Designing a minibinder against a cotton leucine-rich repeat protein

The surface the binder covers lies at the C-terminal end of the target sequence, which comes from a Gossypium leucine-rich repeat-containing N-terminal plant-type domain-containing protein. It offers a strand with an open edge, beside a partly nonpolar patch of loops and short helix. Everything said here about structures, binding and outcomes is computed, not measured.

Target sequence: MKSYFSTSIPTFCLLSIMAITSGFTRATKSDSEWLVAEAKALIETGWWSNYTRAENHCTWPGIQCNAGTVIEIDLGGHGLNGDITPQIGALSKLQLLNLSWNSLTGELPSSLGNLTQLAVLDASYNHIHSIPLAIQRMENLVSLSLSE

Starting binder, 81 residues: MAKPRRHLQIEFDPAAGEAMVFIRNLDTGDEEELIFDYDGRLLYAESDATEAEARALLSPDDDDEYQRLVFAAIEARRRAL

In silico complex, binder last:
């Protein structure tokens, strides 16, 4: 079999490249689509198990919003357990995250480095034992607390 | 060499170019307060520790990531100025 059959780029490869590029550009959305993406990330943490996307997540316990965007999460002493999921890093406008006095385990996820507006991170009095290297990207951080 | 249970708190003062690092050993209750400038130089230690002793507090062995991450965070704040 000669190589002239292998020198053509199949049409499905070009479509695959276009699909990848299209997926790359879907990050910017309308206000309603942005609200859906934040609600999805919050649900995927597992910290609001009795709530659905049909509800306004800005009214959920511990959540504060500015103009419909989540800016603070305060869940100190709320009986949380398990690991912190990477989906918390999707809340790119978050300024305060208080998870102190819970039973969280594992490591802080590296996706926290996406929270470049985060000023306060309190994960003290849990079972969390490491600071992620992504802390290098958190240029607005004013206060960080961690304890095992 | 078992890693002690610790409480770590870092507070940045960008106007002063300083980072305060508070460490409490949760097993003994011993506490230390350190202040570093954004070049990583020790400005203050509550115990009068030398800079080498203060850095050893953050890293009781060579693999302790607290020291690496604290000074990476300080360096990132310096680069943001």
């Amino acid at each position: 079999m000669k190589s002239y059959f292998s020198t053509s780029i199949p049409t499905f490869c070009l479509l695959s490249i276009m699909a990848i590029t299209s997926g790359f550009t879907r990050a910017t959305k309308s206000d309603s689509e942005w609200l859906v993406a934040e609600a999805k990330a919050l649900i995927e943490t597992g910290w609001w198990s009795n709530y659905t996307r049909a509800e306004n997540h800005c009214t959920w316990p511990g959540i504060q919003c500015n103009a419909g965007t989540v800016i603070e999460i305060d869940l100190g002493g709320h009986g949380l357990n398990g690991d912190i999921t990477p989906q918390i890093g999707a809340l790119s406008k978050l300024q305060l995250l208080n998870l102190s006095w819970n039973s969280l385990t594992g490591e802080l996820p590296s996706s926290l480095g996406n929270l470049t507006q985060l000023a306060v991170l309190d994960a003290s009095y849990n079972h969390i034992h490491s600071i992620p290297l992504a802390i290098q990207r958190m240029e607005n951080l004013v206060s960080l607390s961690l304890s095992e | 060499m078992a890693k002690p249970r610790r409480h770590l708190q870092i507070e940045f003062d960008p106007a002063a170019g300083e980072a305060m690092v508070f460490i409490r050993n949760l097993d003994t209750g011993d506490e230390e307060e350190l202040i570093f400038d954004y070049d990583g130089r020790l400005l203050y230690a509550e115990s009068d520790a030398t800079e080498a002793e203060a850095r050893a507090l953050l890293s009781p062995d060579d693999d302790d990531e607290y020291q690496r991450l604290v000074f990476a965070a300080i360096e990132a704040r310096r680069r943001a100025l």

The binder's first strand pairs with the target from Val142 to Glu148, backbone to backbone, through binder Arg6, Leu8, Ile10 and Phe12. Its second helix lies across target Ile131, Leu133, Ile135 and Gln136. All mutations are in the binder, and each mutant is made from, and compared with, the best design so far.

1. Arginine 5 to leucine, leucine 69 to phenylalanine and alanine 76 to aspartate give a predicted loss. Leu5, in a loop, settles against target Glu148. On the helix, Phe69 keeps target Ile131 and exchanges Leu133 for Ile135 and Leu144, while Asp76 loses the alanine's packing on target Gln136. A large ring or a new charge may fit this face poorly. The starting design stays.

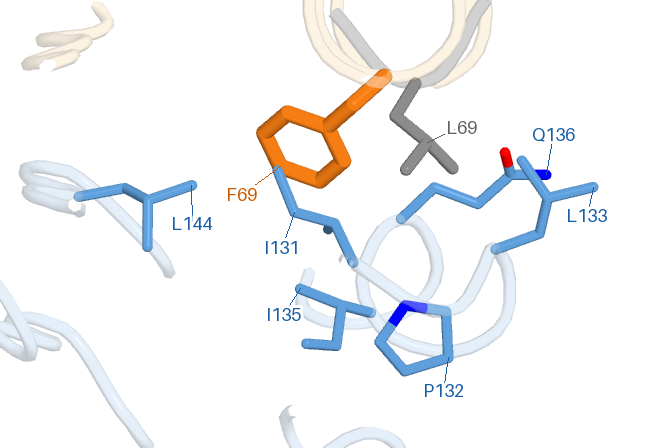
Leucine 69 to phenylalanine near target Ile131, Leu133, Ile135 and Leu144, with the old side chain gray, the new one orange and target residues blue. Each close-up shows one of several predicted models, with close polar atoms joined by dashes; the discussion ignores those that don't recur across predictions.

2. Glutamine 9 to histidine, methionine 20 to glutamate and alanine 80 to arginine are favored by the calculation. Where the glutamine only grazed the target, His9 hydrogen-bonds to target Tyr4, Ser145 and the Leu144 backbone. Arg80 reaches target Glu139, which the alanine hardly could, and forms a salt bridge. Glu20 makes no lasting contact. Either new polar pairing could explain the gain, and all three mutations are carried forward.

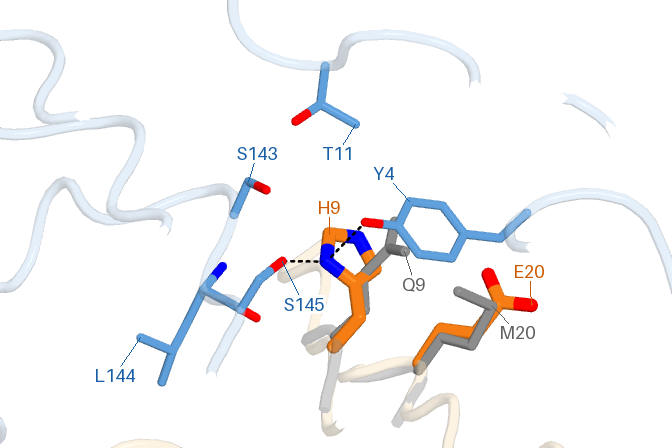
Glutamine 9 to histidine and methionine 20 to glutamate, with the old binder laid onto the new pose and target Tyr4, Leu144 and Ser145 drawn.

3. Arginine 5 to tyrosine, histidine 9 to arginine and glutamate 11 to tyrosine bring a large predicted loss. Tyr5 and Tyr11 gain packing on target Glu148 and Ser143, respectively. Arg9, however, merely rests on target Ser145, without the histidine's hydrogen bonds. The added packing apparently cannot replace well-placed polar contacts.

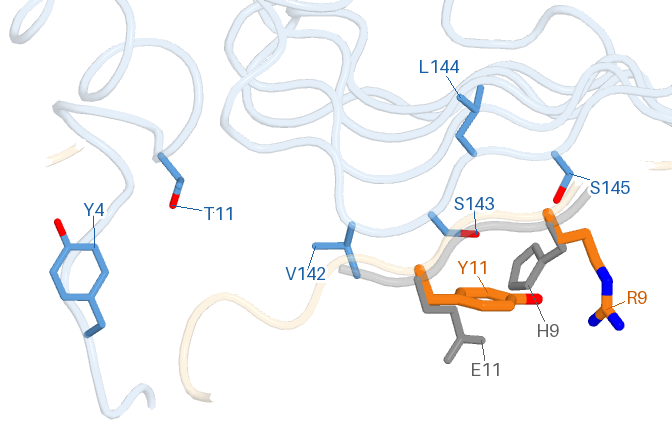
Histidine 9 to arginine and glutamate 11 to tyrosine, beside target Tyr4, Ser143 and Ser145.

4. With aspartate 13 to tyrosine, glutamate 65 to glutamine and alanine 73 to leucine, the result is a predicted gain. Leu73 packs against target Gln136 and Leu141, where the alanine met Ile135, plausibly filling more of the space beneath the helix. Glu65 had no stable partner at this stage, whereas Gln65, whose amide can donate hydrogen bonds, engages the backbone of target His129 and Ile131. Tyr13 stays out of contact. This mutant becomes the best design so far.

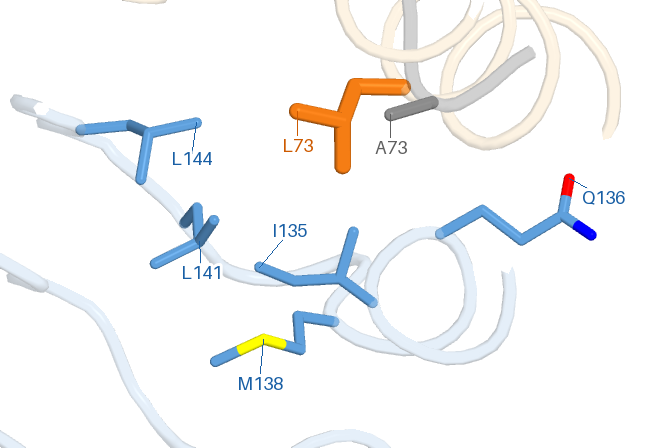
Alanine 73 to leucine among target Ile135, Gln136 and Leu141.

5. The calculation disfavors proline 4 to phenylalanine, arginine 6 to alanine and glutamine 65 to asparagine. Binder Phe4 finds no partner. Ala6 gives up both the salt bridge and the backbone pairing with target Glu148, probably loosening that end of the strand. Asn65, one carbon shorter than glutamine, no longer bonds to the target backbone.

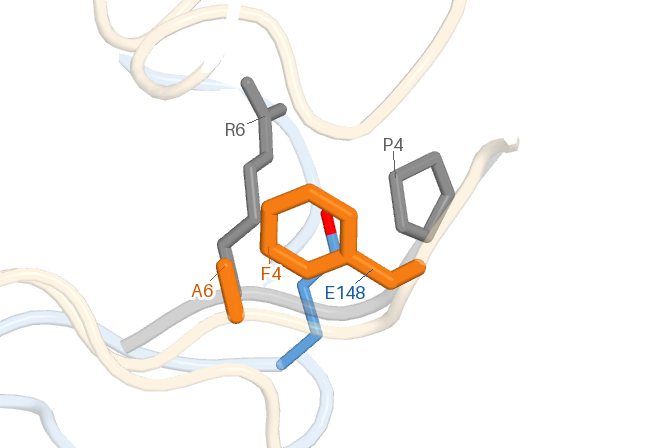
Arginine 6 to alanine and proline 4 to phenylalanine, near target Glu148.

6. Arginine 6 to histidine, histidine 9 to isoleucine and isoleucine 10 to serine are strongly disfavored. His6 loses the arginine's hold on target Glu148, and the nonpolar side chain of Ile9 cannot hydrogen-bond to target Ser145. Ser10 keeps its backbone bond to target Leu144 but no longer packs against it. The binder shifts position, consistent with a strand weakened at several points.

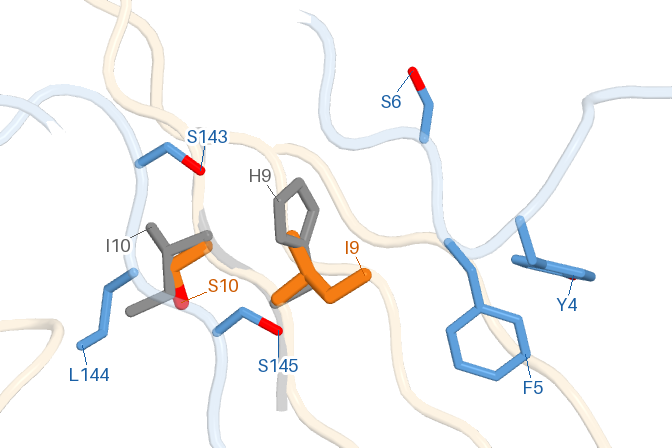
Histidine 9 to isoleucine and isoleucine 10 to serine, opposite target Ser143, Leu144 and Ser145.

7. For histidine 9 to threonine, glutamate 11 to glutamine and leucine 73 to asparagine, the predicted loss is large. Thr9 still bonds to target Ser145, though not to the Leu144 backbone. Gln11 loses the glutamate's hydrogen bond and packing with target Ser143. Asn73 gives up the packing on target Gln136 and Leu141, a site that seems too greasy for a small amide.

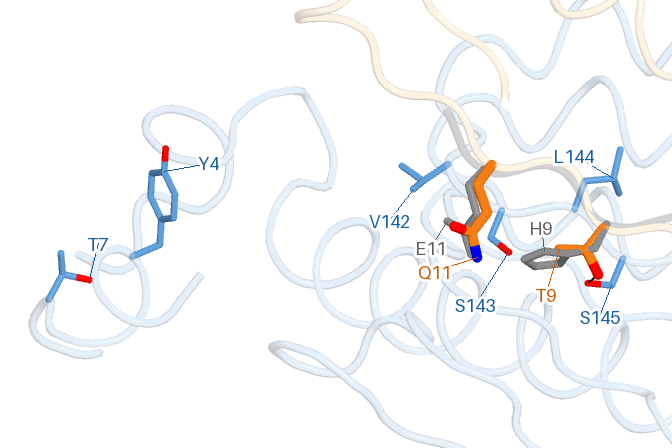
Histidine 9 to threonine and glutamate 11 to glutamine, facing target Ser143, Leu144 and Ser145.

8. Leucine 73 to isoleucine, arginine 77 to tyrosine and arginine 80 to lysine are disfavored. Ile73 only brushes target Gln136 and Leu141, suggesting that shape matters as well as hydrophobicity. Tyr77 keeps bonds to the backbone of target Glu139 and Leu141 but loses the one to Met138. Lys80 retains the Glu139 backbone bond, without the arginine's packing there or its bond to target Asn140.

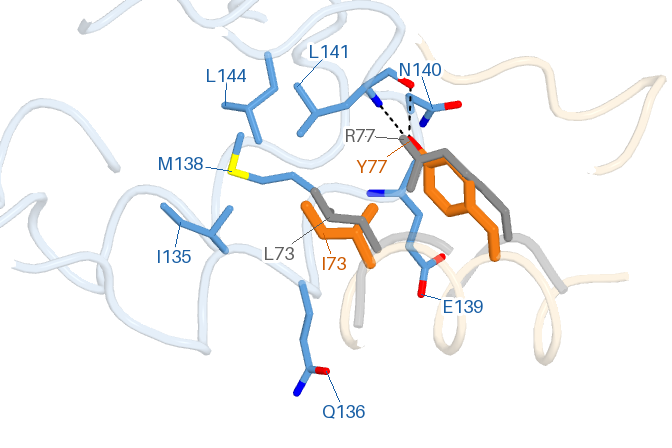
Arginine 77 to tyrosine and leucine 73 to isoleucine, by target Gln136, Met138, Glu139 and Leu141.

9. A large predicted loss follows isoleucine 10 to arginine, phenylalanine 12 to methionine and glutamate 33 to lysine. The mutant cannot be placed reliably on the target, so its contacts are unknown. Ile10 had packed on target Leu144, and Phe12 on Leu141 and Val142, while Glu33 had no partner. Putting a charge into this nonpolar seam is a plausible cause.

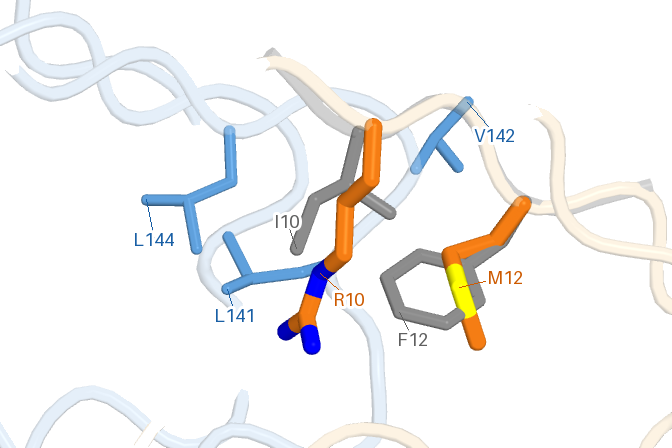
Isoleucine 10 to arginine and phenylalanine 12 to methionine, laid onto the earlier design's pose beside target Leu141, Val142 and Leu144.

10. Phenylalanine 12 to leucine, leucine 73 to phenylalanine and arginine 77 to methionine produce a predicted loss. Leu12 holds target Val142 but lets go of Leu141. Phe73 trades target Gln136 for Ile135 and Leu144. Met77, lacking a side-chain donor, loses the arginine's bonds to the backbone of target Met138, Glu139 and Leu141, which may be the main cost.

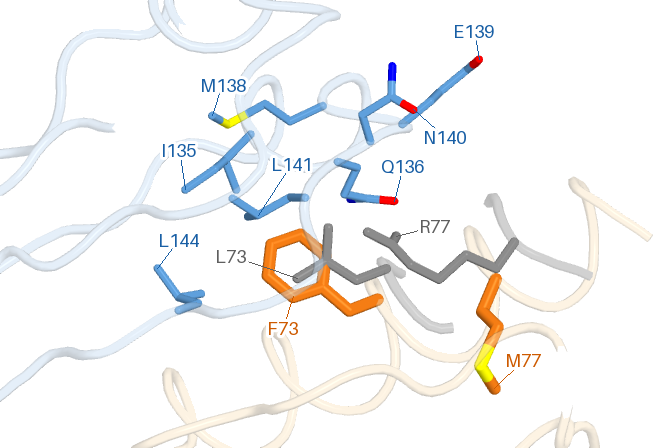
Leucine 73 to phenylalanine and arginine 77 to methionine, near target Ile135, Glu139, Leu141 and Leu144.

11. The calculation strongly disfavors histidine 7 to methionine, glutamate 31 to lysine and tyrosine 66 to valine. Met7 keeps target Tyr125 but loses Ser147. Val66 touches target Glu148 instead of Ile131, and binder Leu73 slips off target Gln136, so the smaller side chain may unseat the helix. Position 31 makes no steady contact before or after.

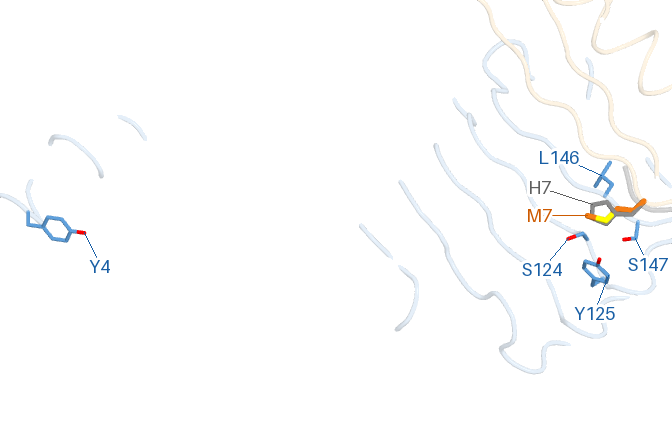
Histidine 7 to methionine, between target Tyr125 and Ser147.

12. Arginine 5 to glutamine, phenylalanine 12 to tryptophan and phenylalanine 22 to isoleucine are disfavored. Positions 5 and 22 remain marginal to the interface. Trp12 extends its packing to target Ser143 and Leu144, but binder Glu11 stops packing on target Ser143 and binder Arg77 loses the target Met138 backbone. The larger ring may gain contact at its neighbors' expense.

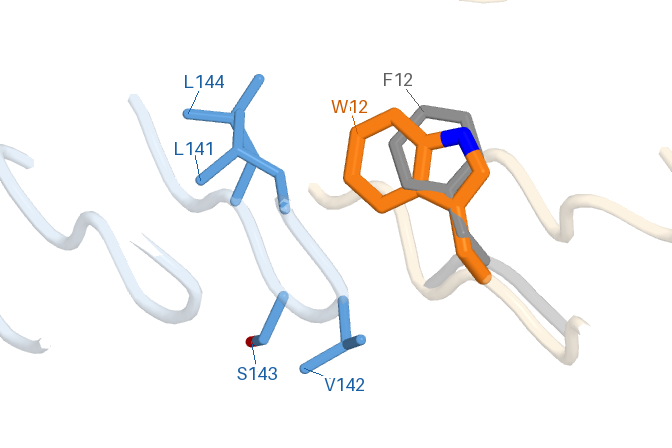
Phenylalanine 12 to tryptophan along target Leu141 to Leu144, with the old binder laid onto the new pose.

13. Glutamate 31 to glutamine, glutamate 33 to aspartate and glutamate 46 to isoleucine leave the prediction essentially unchanged. None of these positions holds the target in either form, which probably explains the tolerance. The mutations are not kept.

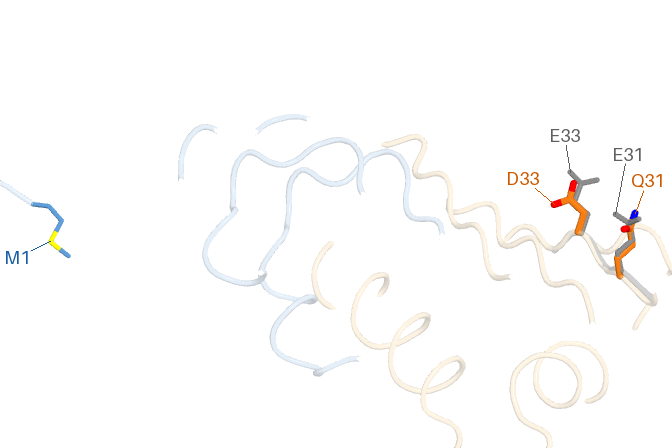
Glutamate 31 to glutamine and glutamate 33 to aspartate, with target Met1 drawn.

14. Phenylalanine 22 to arginine, glutamate 33 to valine and glutamine 65 to glutamate make little predicted difference. Positions 22 and 33 lack steady contacts. Glu65 loses the backbone bond to target His129 but keeps the one to Ile131, so side-chain length may matter more here than charge. The best design so far is unchanged.

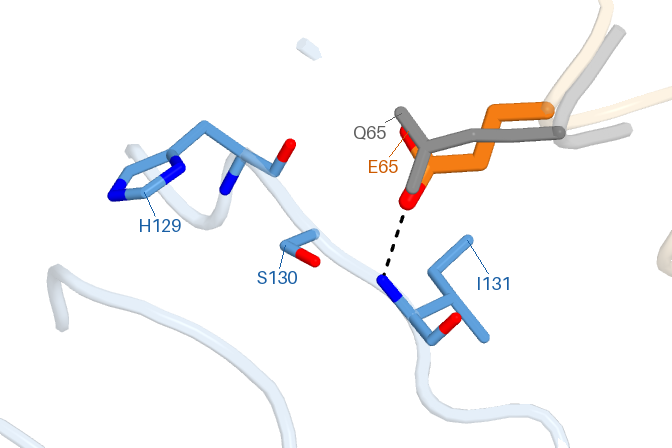
Glutamine 65 to glutamate, beside target His129, Ser130 and Ile131.

15. Leucine 8 to phenylalanine, phenylalanine 12 to tyrosine and glutamate 33 to alanine amount to a predicted loss. Phe8 still pairs with target Leu146, Tyr12 still packs on target Leu141 and Val142, and Ala33 has no partner. Binder Arg77 loses its bond to the target Met138 backbone, but the contacts offer little explanation beyond that.

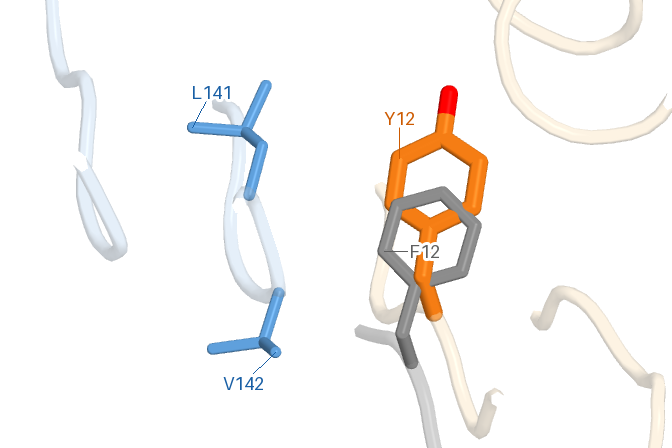
Phenylalanine 12 to tyrosine, against target Leu141 and Val142.

16. Phenylalanine 22 to arginine, leucine 69 to isoleucine and arginine 77 to lysine yield a predicted gain. Ile69 keeps target Ile131 and Ile135 and exchanges Leu144 for Leu133, perhaps a closer fit. Lys77 makes fewer contacts than arginine, but its amine still bonds to the backbone of target Glu139 and Leu141. Arg22 has no steady partner. The contacts do not single out a cause, and all three mutations are carried forward.

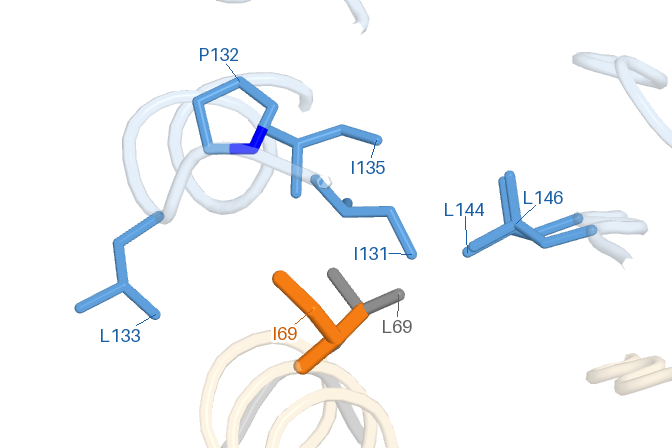
Leucine 69 to isoleucine among target Ile131, Leu133, Ile135 and Leu144.

17. Glycine 17 to alanine, isoleucine 35 to valine and leucine 43 to valine are neutral in the calculation. These conservative changes lie on the binder's other strands, with no steady target contact before or after. They are not retained.

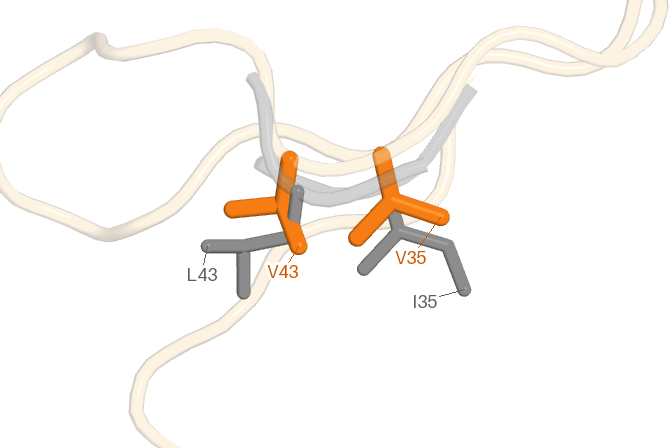
Isoleucine 35 to valine and leucine 43 to valine, with no target residue close enough to be drawn.

18. After tyrosine 66 to phenylalanine, isoleucine 69 to leucine and glutamate 75 to aspartate, the prediction hardly moves. Phe66 exchanges a hydrogen bond to target Glu148 for packing on target Ile131 and Leu146 to Glu148. Leu69 returns from target Leu133 to Leu144, and Asp75 has no partner. These trades may cancel, and the best design so far stands.

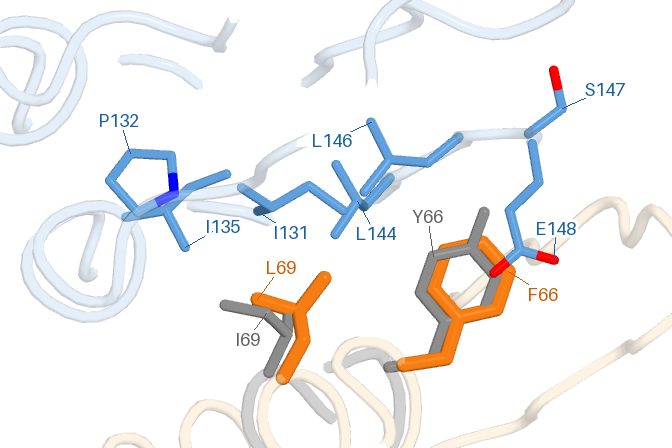
Isoleucine 69 to leucine and tyrosine 66 to phenylalanine, near target Ile131, Leu144, Leu146 and Glu148.

19. Leucine 8 to lysine, alanine 72 to phenylalanine and lysine 77 to glutamine cause a large predicted loss. No trustworthy binding arrangement emerges. Leu8 had paired with target Leu146, Ala72 had rested on Gln136, and Lys77 had bonded to the loop backbone. A charge beside a leucine, crowding under the helix or the loss of the amine could each be responsible.

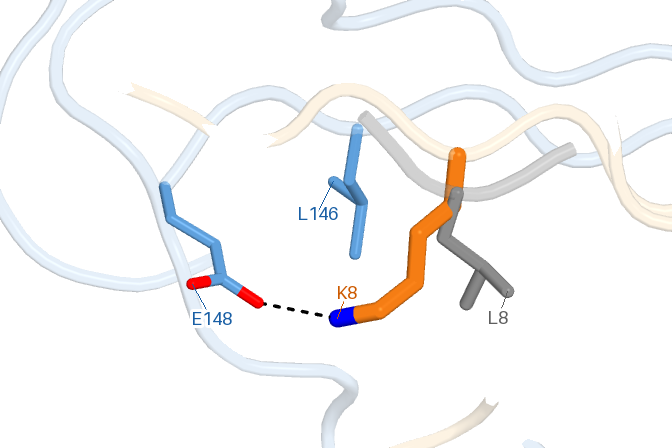
Leucine 8 to lysine, beside target Leu146 and Glu148.

The best design overall is mutant 16, which combines the mutations of mutants 2, 4 and 16. It shows a large predicted gain over the start, and its interface is modelled with confidence.

Final binder: MAKPRRHLHIEFYPAAGEAEVRIRNLDTGDEEELIFDYDGRLLYAESDATEAEARALLSPDDDDQYQRIVFALIEAKRRRL

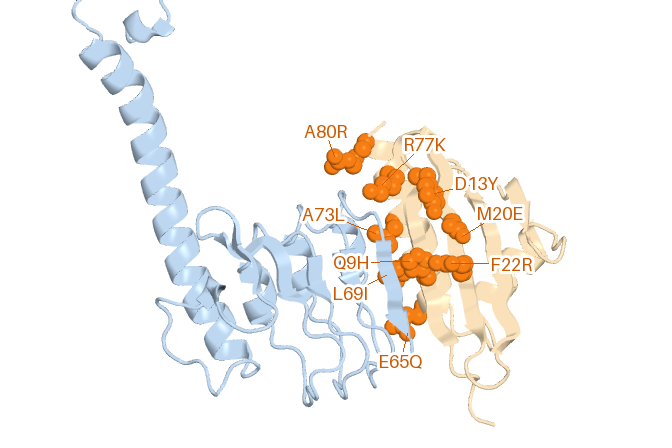
The whole final complex, with the target pale blue, the binder pale orange and side chains that differ from the start shown as orange spheres.

What does this target want from a binder? Because mutations came in threes, each preference is an inference. The predictions favor a strand paired with target Val142 to Glu148, with nonpolar side chains at binder positions 8 and 10 and phenylalanine at 12. Polar partners complete it: binder Arg6 for target Glu148, His9 for Ser145 and the Leu144 backbone, and Glu11 for Ser143. Binder His7 packs on target Tyr125 and Ser147.

On the helix, they favor glutamine or glutamate at binder position 65 to reach the target Ile131 backbone, an aromatic ring at 66, isoleucine or leucine at 69 over target Ile131 and Ile135, and leucine at 73 against target Gln136 and Leu141. Lysine or arginine at 77 and arginine at 80 suit the target loop around Glu139.

The predictions argue against charges at binder positions 8 and 10, bulky rings at 69, 72 and 73, shorter side chains at 6, 65 and 66, and replacing His9 or Phe12. Changes confined to positions away from the interface make little predicted difference.